Side-chain replacements in a minibinder against an archaeal methyltransferase

Target, an archaeal methylated-DNA–protein-cysteine methyltransferase: MNQLFRQTLNTPLGKMFVEASSYGLTRVGWGENEHSEMANIHTQKGVLWLNRYFEKNDTEMLEFDTRSLTIFQKSVLLKLNTSKFGNVMSYRELASKVNSPGASRAVGSVMAMNPWPIIVPCHRVVRSDGIIGNYSGVGGKTTKQWLLNHERIES

Starting binder, 67 residues: QTLLQKAMKLMQKYAEEFSRMMDNGASREEVEELMKEAEKEMSGTSEGKEQFKGLKAWMEDELEEAQ

The predicted pose of the binder on its target:
């Protein structure tokens, strides 16, 4: 059976958690977990990834448990995960990159429901006119703007 | 199929229906009816409730931006 593992960490955006199965990360979020912490290799790597991200250090590839995702959801999130720190793209550009050029709104729904905010960087997806779209993480657009500023500030 | 898989499929179903409604000029009342249907179908599990929260927030934001 698929046991769930969880770890919490403190970040500049508040207390966060990383959740995983034996197959990979299942969820990243804010606040306390519902249950006691029990780590595995995936949660340990996820916590390290987030610490390095906030320190603007190199991060390593993570494994994601994608078994719950539809083909479209997986396609969008995996393509987004190839984006580079500090770069943004539009909803329309991402839709085109997954061979669904008319699906900008549907891409927006995937961004809103991204199981791994920050790690899979939905904050990098913005409107074509440059207006920051909504963000599903705690703090909404304020958090999205913070993440974008974090990535734009030169060291 | 896990309960989370079902919730994610339902989320995609309702997101696609909402997108078609917006493309066809649906009224706020019609969208609110879709939200009620989605809530009813999704709220039978904690996984569905959580995914419905995200779906609802996204639909409300899209409605606001369409004004």
């Amino acid at each position: 059976m698929n046991q769930l593992f969880r770890q919490t960490l403190n970040t500049p955006l508040g207390k966060m958690f990383v959740e995983a199965s034996s197959y990979g990360l299942t969820r990243v979020g804010w606040g306390e977990n519902e249950h006691s912490e029990m780590a595995n290799i995936h949660t340990q790597k996820g916590v390290l990834w987030l610490n390095r991200y906030f320190e603007k250090n190199d991060t390593e590839m993570l494994e994601f448990d994608t078994r719950s995702l539809t083909i479209f959801q997986k396609s969008v999130l995996l393509k987004l995960n190839t984006s580079k720190f500090g770069n943004v793209m539009s909803y329309r550009e991402l839709a085109s990159k997954v061979n669904s050029p008319g699906a900008s709104r549907a891409v927006g729904s995937v961004m809103a429901m991204n199981p791994w905010p920050i790690i899979v960087p939905c904050h990098r997806v913005v409107r074509s006119d440059g207006i920051i779209g909504n963000y599903s993480g705690v703090g909404g657009k304020t958090t999205k703007q913070w993440l974008l500023n974090h990535e734009r500030i030169e060291s | 199929q896990t309960l989370l898989q079902k919730a994610m499929k339902l989320m995609q179903k309702y997101a696609e229906e909402f997108s078609r409604m917006m493309d066809n000029g649906a009224s706020r009342e019609e969208v609110e009816e879709l939200m009620k249907e989605a809530e009813k179908e999704m709220s039978g599990t904690s996984e569905g409730k959580e995914q419905f929260k995200g779906l609802k927030a996204w639909m409300e934001d899209e409605l606001e931006e369409a004004q």

The site combines a helical stretch of the target (Arg105 to Met113), strand residues including Thr26 and Arg27, and loops around Ser68 and from Arg127 to Val138. The starting binder meets it with helices 1 and 3. All structures, and all effects on binding inferred from them, are computed rather than measured. Each design is made from, and compared with, the best one so far, called the incumbent.

1. Gln5Met, in binder helix 1, greatly increases predicted affinity. Gln5 lies against target Ser68 and hydrogen-bonds to the backbone of target Arg67; methionine keeps only the Ser68 contact. Elsewhere, binder Glu50 gains a salt bridge to target Arg27 and binder Asp61 meets target Gly133, while binder Leu4 leaves Ser68. The local change does not explain the gain, which may reflect a small adjustment of the whole binder. This design becomes the incumbent.

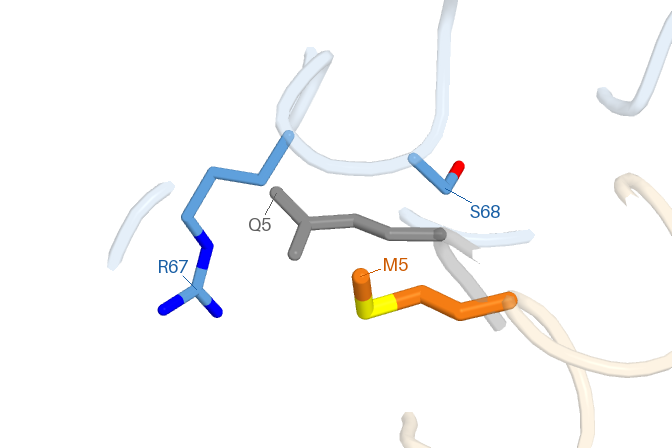
Gln5Met beside target Arg67 and Ser68, with the old side chain in gray, the new one in orange and target residues in blue. The close-ups each come from a single predicted structure, whose polar contacts are dashed; the text counts only contacts that most of the models share.

2. With Leu4Tyr, also in helix 1, the modelled interface deteriorates sharply. Leucine rests on target Thr26, whereas tyrosine lies against target Arg27. Binder Met8 loses its contact with target Pro115, and hydrogen bonds from binder Ser19 to target Arg105 and binder Gln51 to target Met113 disappear. The larger ring probably disturbs how the helices sit. Leu4 is retained.

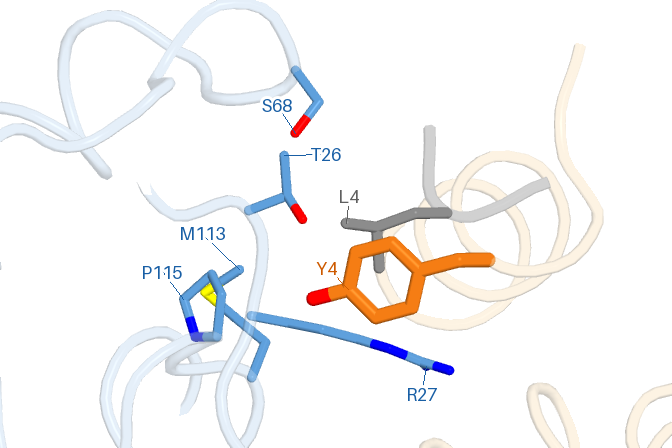
Leu4Tyr with target Thr26, Arg27, Ser68, Met113 and Pro115.

3. Trp58Tyr, in helix 3, is predicted to be strongly deleterious. The tryptophan covers target Arg105, Gly108, Ser109 and Ala112 and hydrogen-bonds to the Arg105 backbone. With tyrosine, the binder cannot be placed reliably. Small residues such as glycine and alanine leave room on a helix for a broad ring, and tyrosine presumably reproduces neither the coverage nor the hydrogen-bond geometry of the indole.

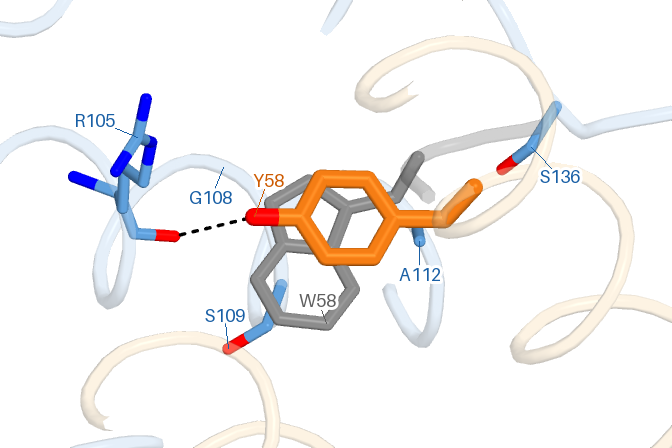
Trp58Tyr with target Arg105, Gly108, Ser109, Ala112 and Ser136.

4. The Leu55His design is expected to be a much weaker binder. Leu55, in helix 3, only grazes target Ala112, and the histidine variant has no dependable docking position. So slight a contact does not account for the result. Leucine may instead support the binder's own core, a role for which a polar ring is poorly suited.

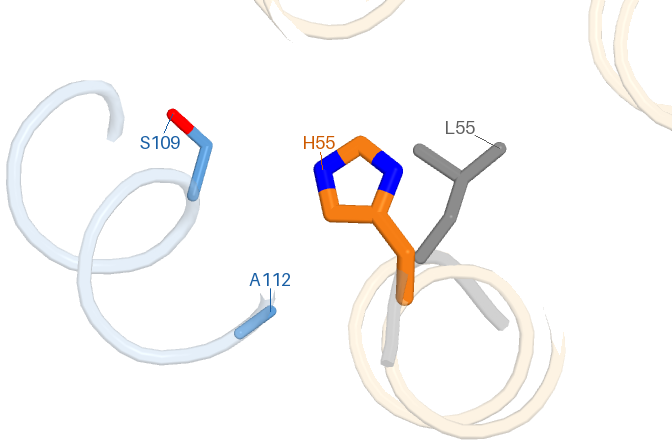
Leu55His near target Ser109 and Ala112.

5. Predicted affinity decreases steeply with Glu47Lys in helix 3. Both side chains lie against target Arg27, but lysine brings a positive charge close to the arginine where glutamate offers a negative one. Since the contact persists, electrostatic repulsion is the likely cause. Glu47 stays.

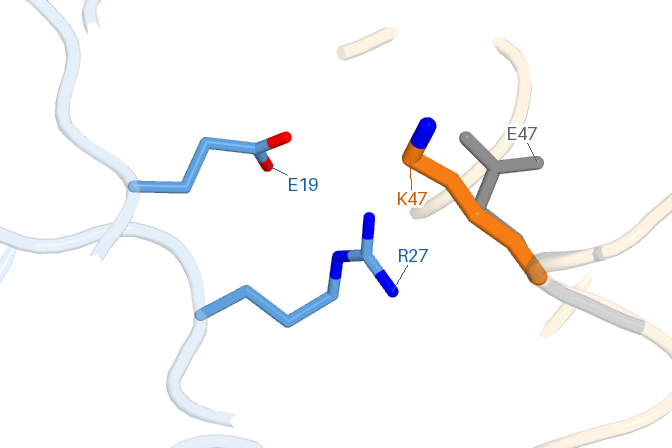
Glu47Lys with target Glu19 and Arg27.

6. Glu62Met, further along helix 3, makes the modelled interface deteriorate severely. Glu62 both leans on target Arg105 and forms a salt bridge with it. Methionine could supply a nonpolar contact but cannot pair with the charge, and the position of the variant on the target is uncertain. The carboxylate therefore appears to matter.

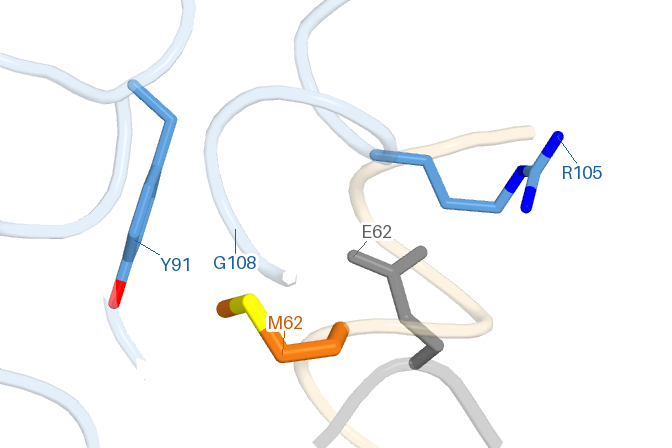
Glu62Met with target Tyr91, Arg105 and Gly108.

7. Glu62Lys is predicted to be highly deleterious. In place of the glutamate's pairing with target Arg105, the binder adopts a different pose, in which Lys62 hydrogen-bonds to target Asn51 and forms a salt bridge with target Glu55. These contacts do not compensate. The neutral and positive replacements together suggest that this position needs an acid facing Arg105, and Glu62 is kept.

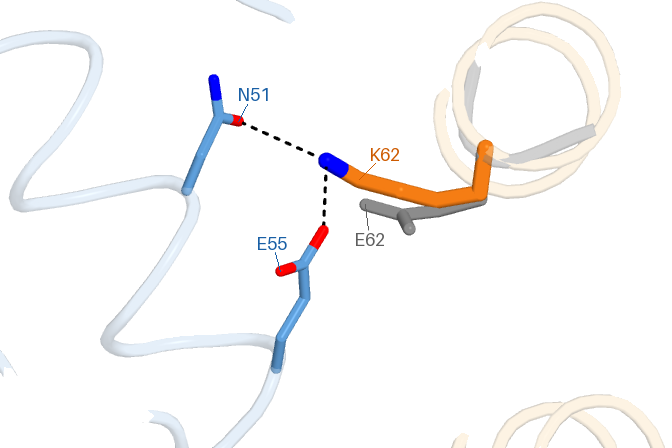
Glu62Lys in superimposed binder models, with target Asn51 and Glu55.

8. Gly54Asp, in helix 3, brings a large decrease in predicted affinity. The glycine sits at the limit of contact with target Ala112 and Ser136, and no trustworthy complex is obtained with aspartate. Glycine may allow the helix to approach closely here, leaving little space or solvent for a charged side chain.

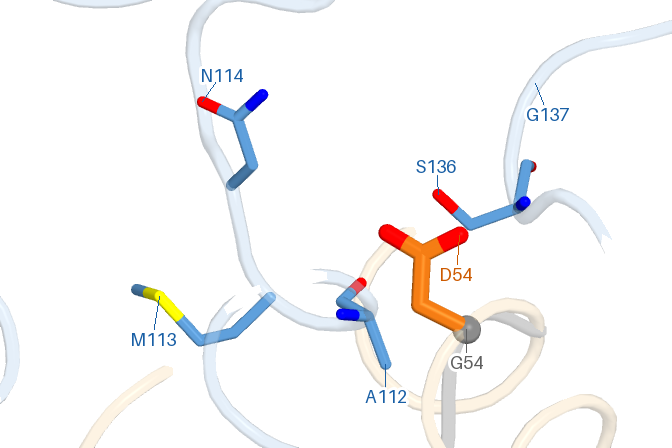
Gly54Asp overlaid on the incumbent's pose, with target Ala112, Met113, Asn114, Ser136 and Gly137.

9. Asp23Lys, in helix 1, yields a design expected to be a far weaker binder. Asp23 forms a salt bridge with target Arg105, the same residue that binder Glu62 engages from helix 3. After the charge reversal, the binder's placement becomes unreliable. Arg105 seems to favor acidic partners on both helices, although this replacement cannot separate lost attraction from added repulsion.

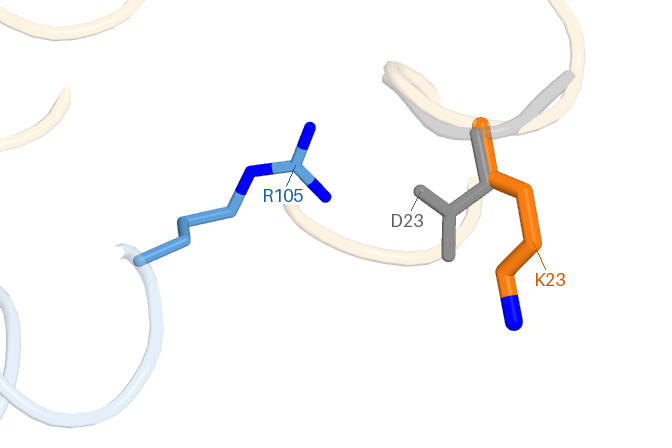
Asp23Lys overlaid on the incumbent's pose, with target Arg105.

10. Gln51Lys, in helix 3, is predicted to be neutral. Glutamine lies against target Met113 and hydrogen-bonds to its backbone. Lysine loses the packing but keeps a hydrogen bond to that backbone, which suggests that either long donor can serve. With no clear gain, the incumbent keeps Gln51.

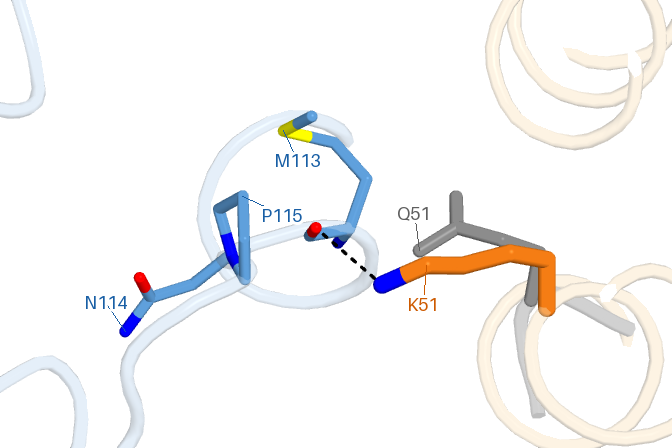
Gln51Lys with target Met113, Asn114 and Pro115.

11. The modelled interface deteriorates markedly on the replacement Glu64Lys, near the end of helix 3. Glu64 makes only marginal contact with target Lys141, yet the variant has no well-supported binding mode. The contacts explain little here. Longer-range repulsion from Lys141 and the other basic residues of the site is one possibility.

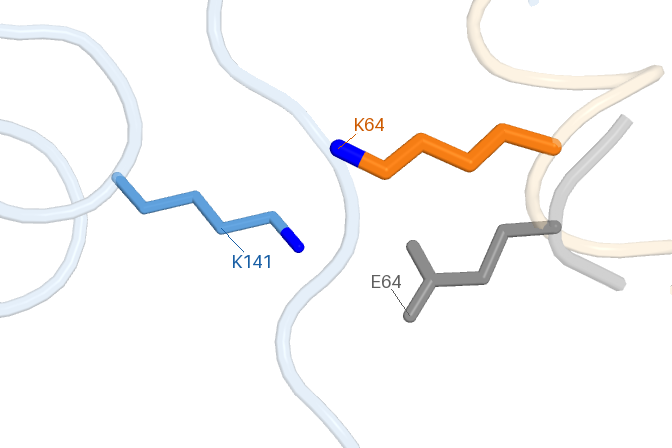
Glu64Lys near target Lys141.

12. For Met8Trp, in helix 1, predicted affinity decreases substantially. Met8 fits among target Ser68, Leu69, Met113 and Pro115, a largely nonpolar patch that suits a flexible hydrophobic chain. The tryptophan design cannot be docked with any certainty, probably because the rigid indole is too bulky for this space.

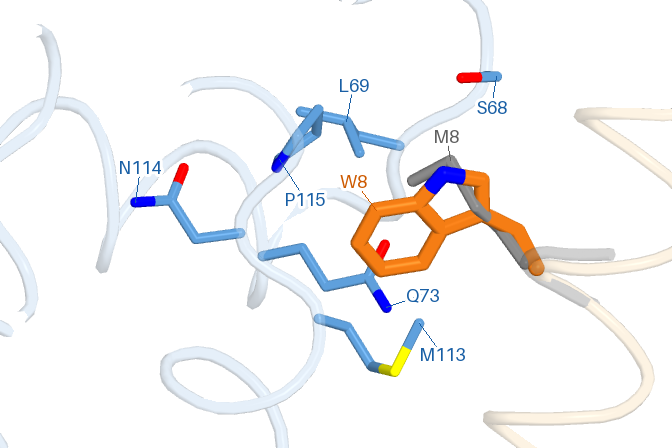
Met8Trp with target Ser68, Leu69, Gln73, Met113, Asn114 and Pro115.

13. Ser19Ala, in helix 1, is predicted to be severely deleterious. Ser19 hydrogen-bonds to target Arg105 through its own backbone, and the alanine variant lacks a reliable orientation on the target. Alanine has the same backbone groups, so the contact leaves this result unexplained. Serine is retained.

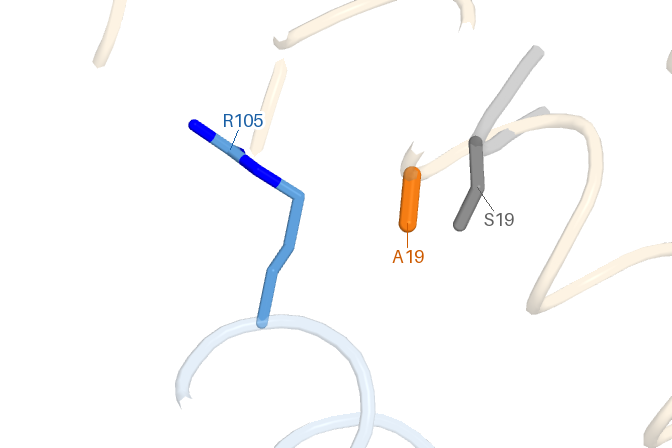
Ser19Ala beside target Arg105.

14. A considerably weaker binder is expected from Glu65Gln in helix 3. Glutamine lies against target Arg127 just as glutamate does, but target Asn134 loses its contact with binder Ala57 and its hydrogen bond with binder Asp61. Because the replacement removes charge while preserving size, attraction to Arg127 may help hold this end of the helix against the Asn134 loop.

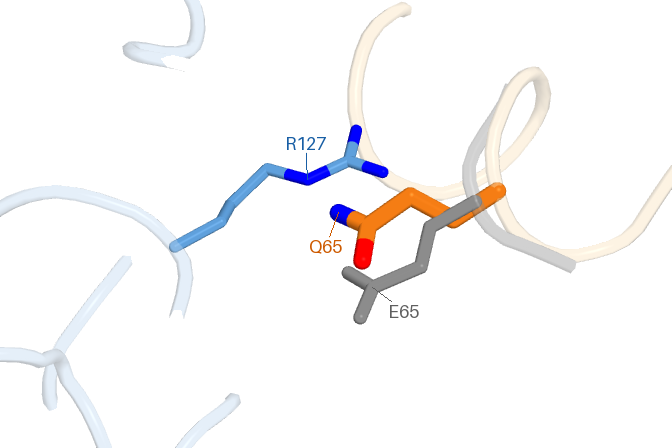
Glu65Gln beside target Arg127.

15. With Met11Phe, in helix 1, the modelled interface improves greatly. Methionine contacts target Ala112 and Met113; phenylalanine keeps both and also reaches target Ser109. The flat ring probably covers more of the target helix, next to the surface occupied by binder Trp58. This design, carrying Met5 and Phe11, becomes the incumbent.

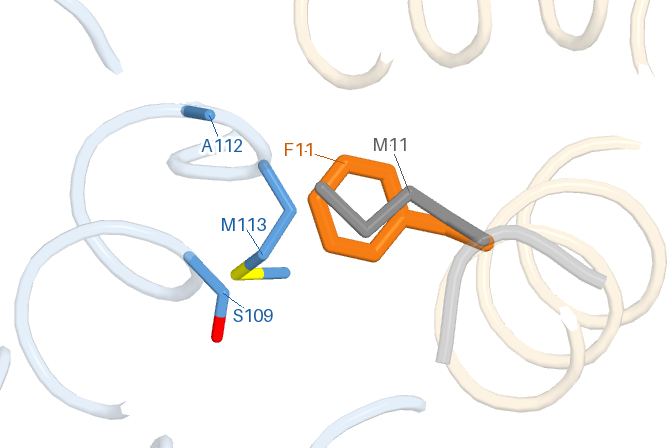
Met11Phe with target Ser109, Ala112 and Met113.

16. Lys53Arg, in helix 3, is predicted to be beneficial. Lysine only brushes target Ser136, Gly137 and Val138, whereas arginine hydrogen-bonds to the Ser136 backbone. The charge is unchanged, so the gain plausibly comes from the reach and hydrogen-bonding geometry of the guanidinium group. Binder Met5 no longer contacts target Ser68. The replacement is carried forward.

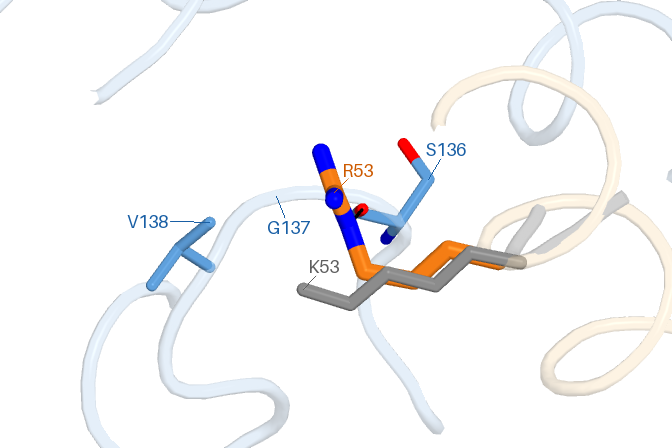
Lys53Arg with target Ser136, Gly137 and Val138.

The best design overall combines Gln5Met, Met11Phe and Lys53Arg. It is expected to be a much stronger binder than the starting design, and its interface is modelled with confidence.

Final binder: QTLLMKAMKLFQKYAEEFSRMMDNGASREEVEELMKEAEKEMSGTSEGKEQFRGLKAWMEDELEEAQ

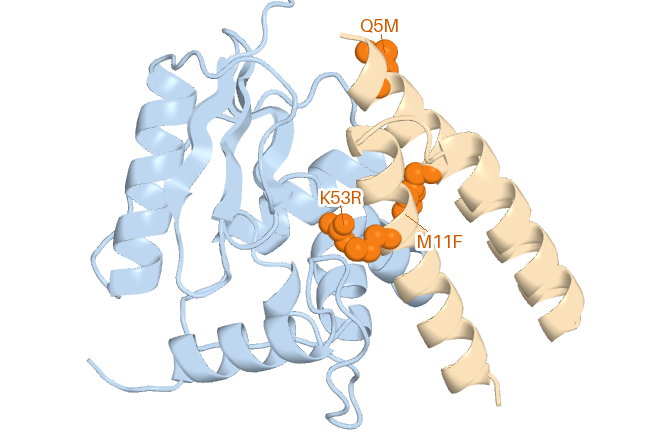
The final complex, with the target in pale blue, the binder in pale orange and side chains that differ from the start as orange spheres.

Against this target, the predictions favor a hydrophobic center matched to the available space. Binder Trp58 and Phe11 cover the target helix around Ser109 and Ala112, flexible Met8 fits by target Leu69 and Pro115, and Leu4 meets target Thr26 and Arg27. Binder Met5 is also favored, for reasons the contacts leave unclear.

Around this center, the predictions favor acids opposite the target's arginines: binder Asp23 and Glu62 at Arg105, Glu47 and Glu50 at Arg27, and Glu65 at Arg127. Long hydrogen-bond donors suit the exposed target backbone, with binder Gln51 or Lys51 at Met113 and Arg53 at Ser136, while binder Asp61 bonds to target Asn134.

The changes to avoid, on these predictions, are lysine at binder positions 23, 47, 62 and 64, loss of charge at 62 or 65, large aromatic rings at 4 or 8, and a smaller ring at 58. Binder Ser19, Gly54 and Leu55 are best retained, although their direct contacts with the target say little about why.